The starting design was a 66-residue, three-helix minibinder set against a bacterial APCDD1 domain-containing protein. Its first helix lay across a largely hydrophobic surface, its second ran beside a short target helix and the adjoining loops, and its third touched a loop at the edge.

Target: MTTIAEIKQFIQGGEWTSLSTELRPFEDRLGTGKIQPFYVKRIFKYLPNDQFEGTIISSADPFGQMPLVQFTFKGHTVWGKEHQIAKGAFEIDYILDEAFEVTPLHPMFTDQLNQAPIKGLNKWEVNKMQDIKRKEFPLFGIKEGETVGDYDLIYIHNNMLFMGSKHVDGRGFDKPENRPTNLQVPLERK

Starting design: FDDLIELMMYYVIKYMFKSENNNGEDDEKKSAEFFELIQQLFEVRREGKNPEEYKELERKIMELVQ

Co-folded model of the target and the binder:
């Protein structure tokens, strides 16, 4: 696929899902020798009129049987230029202007969310969603009134959808100048 | 998004398991300090202009979760 229009048409329909739960061993930056892994499942839908829905479920176990929290993102995409080096990869921004939903799924994670009152949010309860769109949310460094965005890449190859890989220096994808330059493991259409 | 969630989950999980020492660090002040440091860490990360401040915030957070 070589054009944005072709990619947009191709990615619509069904769900783009992690091949399996994805192991996330966070870097041992302080050299403690102890790494506590967690696991994620990513699910993305691309809808007409440049709309999208994304879901990430974090689990304590490799089989997703002890889920801790679910995040659901809803909004629109903004498409940019083809990648300078990787032909067929395009700049894509995800703008969470419709929803940023957080659902604690485990009592321990719920208790952590309740450690500090958050302006404009209710007390957290297990399995009870709250939308944090444009609300202060300290655990992500989100300020009141802010619309969250992600500046990313998208690449389609062999019916697989690749998103950008995290930076080795820890920079996030929340500014255009911090857009990833590498791709991570793909999603598969389900 | 998964890089943002990855970072948050890492520190929250470590903080959760530290408090298994029951009554040892149940100080509401330490919980508030943890959330303030996490908020600052993400803010400095987003600005991307002060890598030394980012590293220092990481050290402070790790001291609380160790």
């Amino acid at each position: 696929m070589t054009t944005i229009a072709e990619i947009k048409q191709f990615i619509q329909g069904g769900e783009w899902t992690s091949l399996s739960t994805e192991l996330r061993p966070f870097e041992d930056r302080l050299g403690t020798g102890k790494i506590q892994p967690f696991y994620v499942k990513r699910i993305f839908k691309y809808l007409p009129n440049d709309q999208f829905e994304g879901t990430i479920i974090s689990s304590a176990d490799p089989f997703g049987q002890m889920p801790l929290v679910q995040f659901t993102f809803k909004g629109h995409t903004v498409w940019g230029k083809e990648h300078q080096i990787a032909k067929g990869a395009f700049e894509i921004d995800y703008i969470l202007d419709e929803a940023f939903e957080v659902t604690p799924l485990h009592p321990m994670f719920t208790d952590q969310l309740n450690q500090a009152p958050i302006k404009g949010l209710n007390k957290w309860e297990v399995n009870k969603m709250q939308d944090i769109k444009r609300k202060e949310f300290p655990l992500f460094g989100i300020k009141e009134g802010e619309t969250v965005g992600d500046y990313d890449l998208i690449y389609i190859h062999n019916n697989m959808l690749f998103m950008g890989s995290k930076h080795v220096d820890g920079r996030g994808f929340d500014k255009p100048e911090n857009r990833p330059t590498n791709l991570q493991v793909p999603l598969e259409r389900k | 998004f998964d890089d943002l969630i990855e970072l948050m989950m890492y520190y929250v999980i470590k903080y959760m398991f530290k408090s298994e020492n029951n009554n040892g660090e149940d100080d509401e002040k330490k919980s508030a300090e943890f959330f303030e440091l996490i908020q600052q860490l993400f803010e400095v990360r987003r600005e991307g202009k002060n890598p030394e401040e980012y590293k220092e915030l990481e050290r402070k957070i790790m001291e609380l979760v160790q």

All structures here were modeled, and every statement about binding is a prediction, not a measurement.

The first candidate carried M9T, and the predicted verdict was reduced binding. The binder's Met9, in the first helix, had reached among the target's Phe38, Ser58, Leu68, Val69 and Phe109. With threonine, no reliable pose emerged. A short, branched, polar side chain probably could not fill that space.

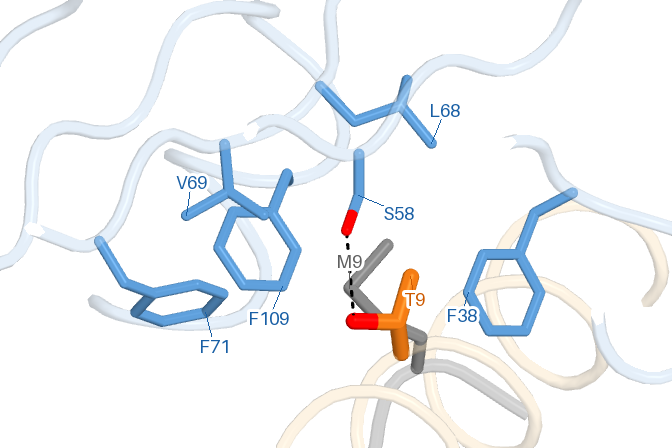
M9T near the target's Phe38, Leu68 and Phe109, with the old side chain gray, the new one orange and target residues blue. Each close-up shows one of several predicted models, with close polar atoms joined by dashes; the description keeps to bonds found in a majority of the models.

R46E appeared detrimental to predicted binding. In the second helix, the binder's Arg46 had formed salt bridges with the target's Glu146 and Asp174 and a hydrogen bond to the Gly141 backbone. The variant could not be placed with confidence, plausibly because glutamate brought negative charge to an acidic site.

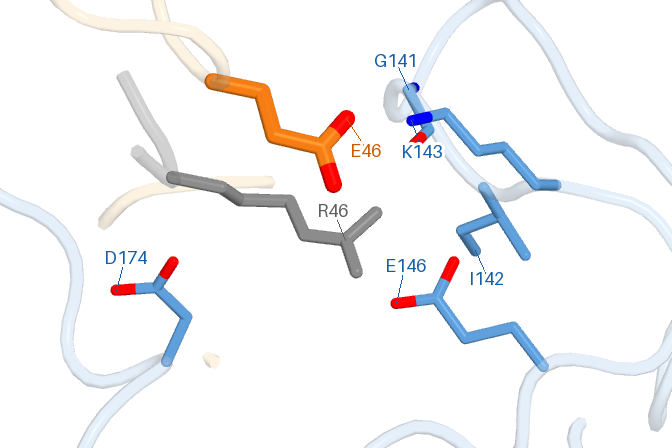
R46E beside the target's Gly141, Glu146 and Asp174.

Predicted affinity for the F1Q variant stayed about the same. The binder's N-terminal Phe1 had rested against the target's Phe73, Tyr94 and Leu96. Glutamine instead touched the target's Val148 and hydrogen-bonded to Asp150, which may have offset the lost packing. The starting design was retained.

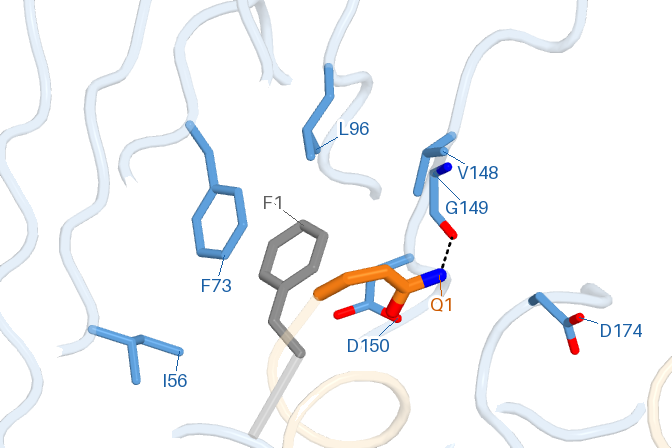
F1Q with the target's Phe73, Leu96, Val148 and Asp150.

For M8F, the computed verdict was improved binding. The binder's Met8 had lain against the target's Phe71, Phe109, Leu139 and Phe140, and phenylalanine kept all but Phe71. The contacts alone did not explain the gain, though a rigid ring may suit this aromatic patch better than a flexible chain. This became the working design.

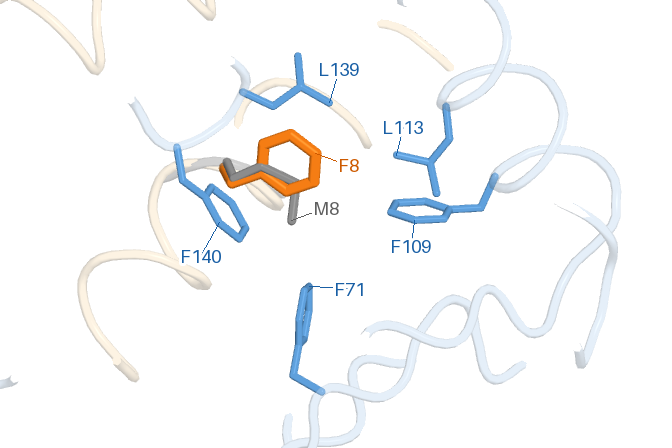
M8F among the target's Phe109, Leu139 and Phe140.

S19R appeared beneficial to modeled binding. At the end of the first helix, the binder's Ser19 had made no lasting contact. Arginine formed a salt bridge with the target's Asp111 and lay against Gln115, so its length and charge probably extended the interface. The replacement was carried forward.

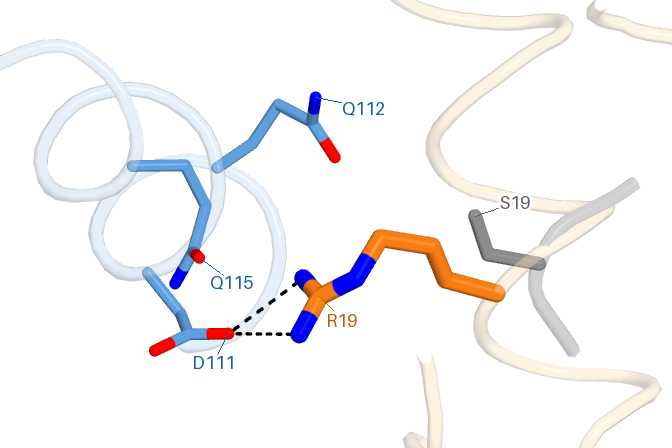
S19R near the target's Asp111 and Gln115.

Predicted affinity for the F35Q variant went down sharply. The binder's Phe35, in the second helix, had covered the target's Gln112, Gln115, Ala116 and Leu139. Glutamine exchanged these for a hydrogen bond to the target's Pro117 backbone. Farther away, the salt bridge from the binder's Glu6 to the target's Arg24 also disappeared, so the penalty may have reflected a wider shift in fit.

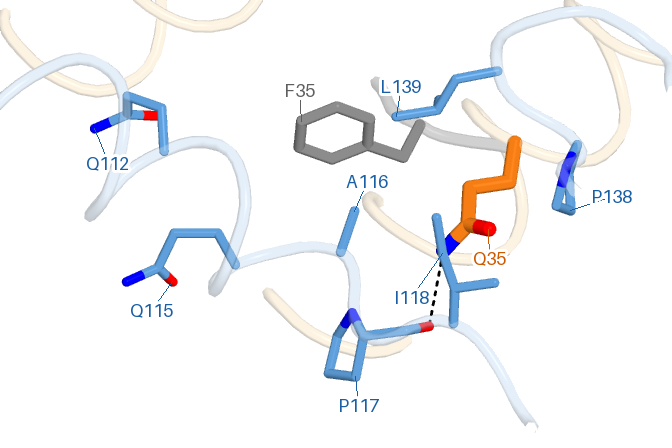
F35Q alongside the target's Gln115, Ala116, Pro117 and Leu139.

The predicted verdict on Q66N was essentially unchanged binding. The binder's C-terminal glutamine had only grazed the target's Thr32, and asparagine touched Lys34 instead. Trading similar amides at the periphery seemed to matter little, and the working design stood.

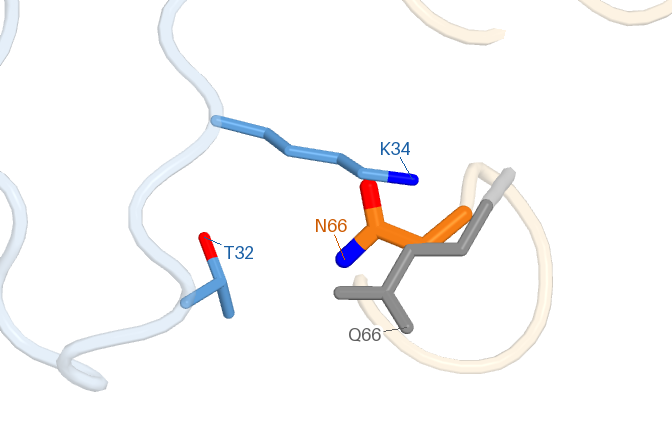
Q66N near the target's Thr32 and Lys34.

F8I/I13F/Y15F/E20K appeared severely detrimental to predicted binding, leaving no credible pose. The binder's Phe8 had met the target's Leu139 and Phe140, while Ile13 had met the target's Phe38 and Leu68. The binder's Tyr15 and Glu20 had touched the target's Gln112 and Met108, respectively. Reshaping the hydrophobic face may have spoiled its fit, but no single replacement could be blamed.

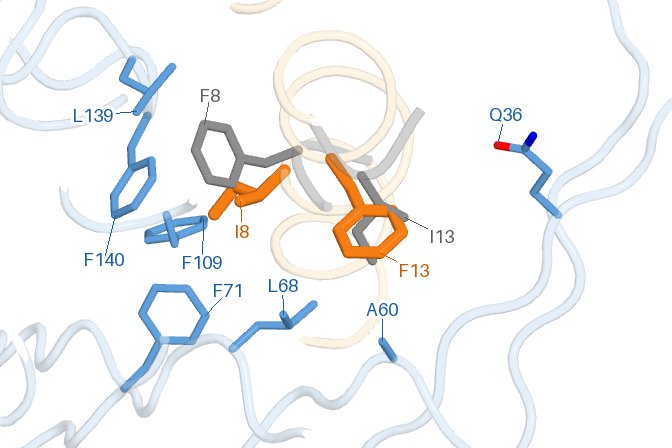
I13F and F8I with the target's Leu68, Phe109, Leu139 and Phe140.

Predicted affinity for the Y10K variant fell steeply. The binder's Tyr10, in the first helix, had only brushed the target's Phe38, and lysine lay against Phe26. Hydrogen bonds from the binder's Asp2 and Asp3 were lost too. A charge may be unwelcome beside these rings, although the local contacts hardly accounted for so large a drop.

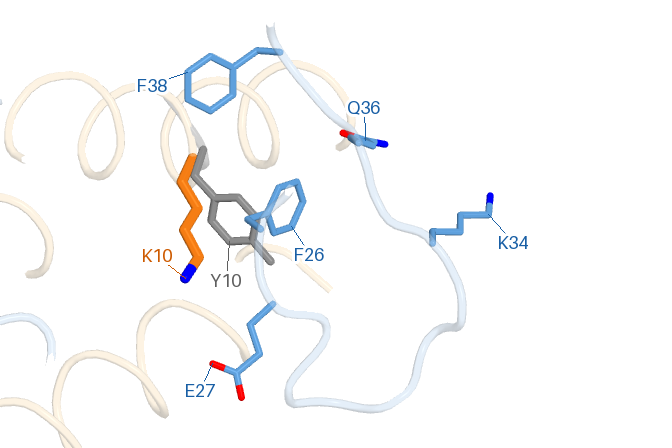
Y10K near the target's Phe26 and Phe38.

The modeled verdict on D2Q was improved binding. At the start of the first helix, the binder's Asp2 had formed a salt bridge with the target's Arg24 and a hydrogen bond with Gln184. Glutamine instead touched the target's Ile56 and hydrogen-bonded to Asp150 through both side chain and backbone. A neutral amide can donate a hydrogen bond to a carboxylate that would repel aspartate, which probably helped. D2Q joined the working design.

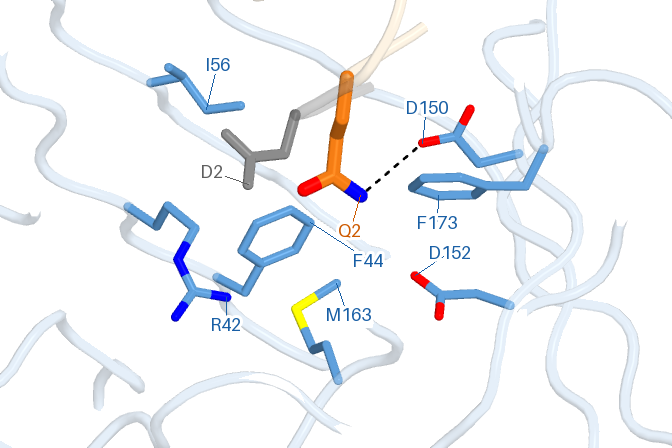
D2Q with the target's Ile56, Asp150 and Asp152.

L7F/F8R/R46M/Q66Y appeared highly detrimental to computed binding, and no dependable pose was found. The binder's Leu7 and Gln66 had touched the target's Phe26 and Thr32, respectively. Arginine brought charge to the hydrophobic site held by the binder's Phe8, while methionine could not reproduce the salt bridges of its Arg46. Either was a plausible cause, but their effects were not separated.

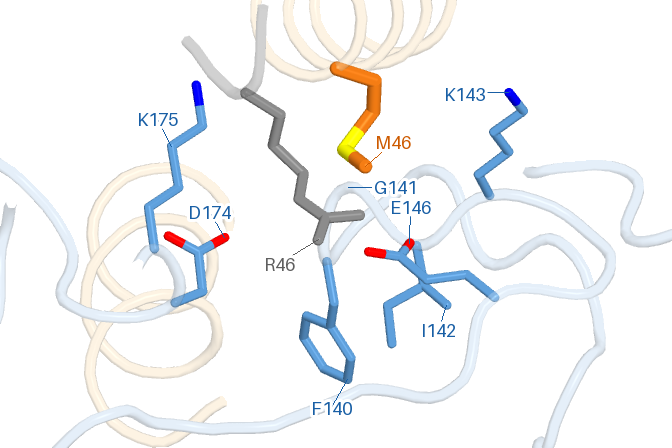
R46M beside the target's Gly141, Glu146 and Asp174.

Predicted affinity for the M16F variant held roughly level. The binder's Met16, late in the first helix, had contacted the target's Leu68, Met108, Phe109 and Gln112. Phenylalanine kept these and added Met66 and His106, but the binder's Phe8 and Met9 lost some packing. The site apparently accepted a ring without rewarding it, and methionine stayed.

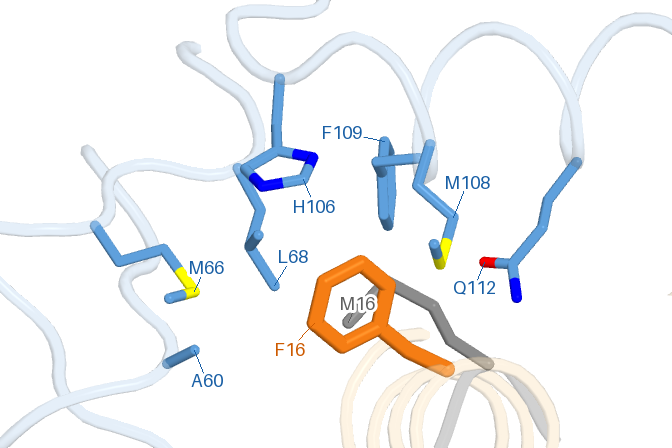
M16F among the target's Met66, Leu68, His106, Met108 and Phe109.

For F35N, the predicted verdict was little change in binding. Asparagine lost the ring's contacts with the target's Gln112 and Leu139, but stayed against Gln115 and Ala116 and hydrogen-bonded to the Gln115 backbone. The earlier glutamine penalty therefore could not be put down simply to losing an aromatic group; the shorter amide may have fitted this spot better. The working design kept phenylalanine.

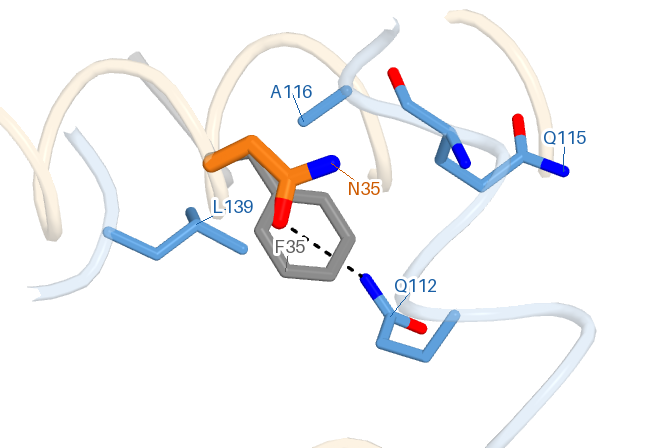
F35N alongside the target's Gln115 and Ala116.

E28K/E43R/Y54E/K55L appeared beneficial to predicted binding. In the binder's third helix, Tyr54 and Lys55 had lacked stable contacts. Now its Glu54 formed a salt bridge with the target's Arg29, and its Leu55 lay against the target's Arg29 and Leu30. In the binder's second helix, position 28 remained out of steady contact and position 43 marginal. Better matching of the target loop was a reasonable explanation, though no replacement was tested alone. All four were kept.

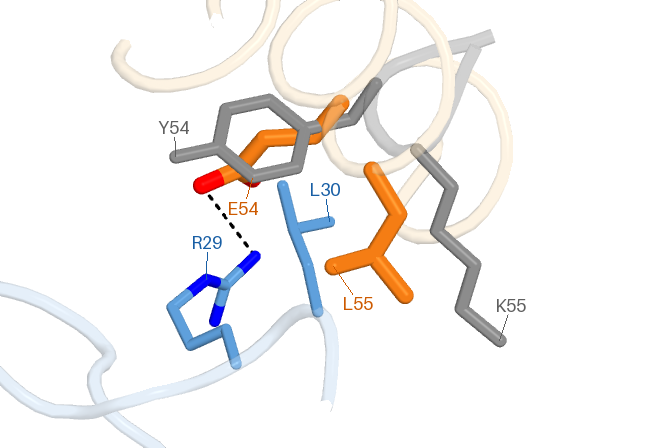
K55L and Y54E facing the target's Arg29 and Leu30.

Predicted affinity for the F1H variant dropped markedly. Histidine left the target's Phe73, Tyr94, Leu96 and Phe100, which the binder's Phe1 had contacted, for Ile142, Val148 and a hydrogen bond to the Gly149 backbone. The binder's Gln2 also lost hydrogen bonds to the target's Asp150 and Asp152. Since glutamine had been tolerated at position 1 before D2Q, disturbing this neighbor may have mattered more than polarity itself.

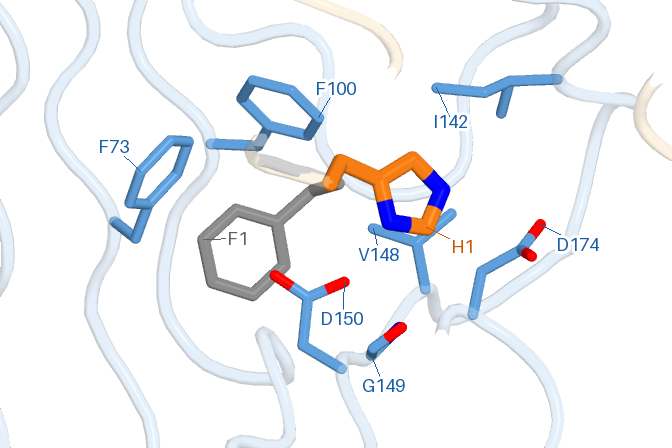
F1H with the target's Phe73, Phe100, Val148 and Gly149.

The best design was thus D2Q/M8F/S19R/E28K/E43R/Y54E/K55L. It had a confidently modeled interface and was predicted to bind far better than the start, although the salt bridge from its Arg19 was no longer evident.

Final design: FQDLIELFMYYVIKYMFKRENNNGEDDKKKSAEFFELIQQLFRVRREGKNPEEELELERKIMELVQ

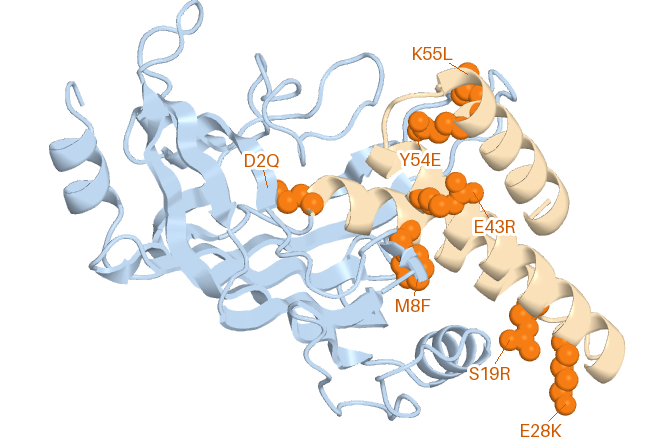
The final complex, with the target pale blue, the binder pale orange and side chains that differ from the start as orange spheres.

For this target, the predictions favor a hydrophobic first helix, with phenylalanine at binder position 8, a long nonpolar side chain such as methionine at 9, tyrosine at 10, and methionine or phenylalanine at 16. At the N-terminus, they favor the binder's Phe1 together with Gln2, a hydrogen-bond donor for the target's Asp150 and Asp152. Binder position 35 accepts phenylalanine or asparagine.

Around that core, the predictions favor complementary charge: arginine at binder position 46 for the target's Glu146 and Asp174, and arginine at 19 near the target's Asp111. With less certainty, they favor the binder's Glu54 and Leu55 against the target's Arg29 and Leu30. They disfavor threonine at binder position 9, lysine at 10, glutamine at 35, glutamate at 46 and histidine at 1, and they caution against changing several core contacts at once.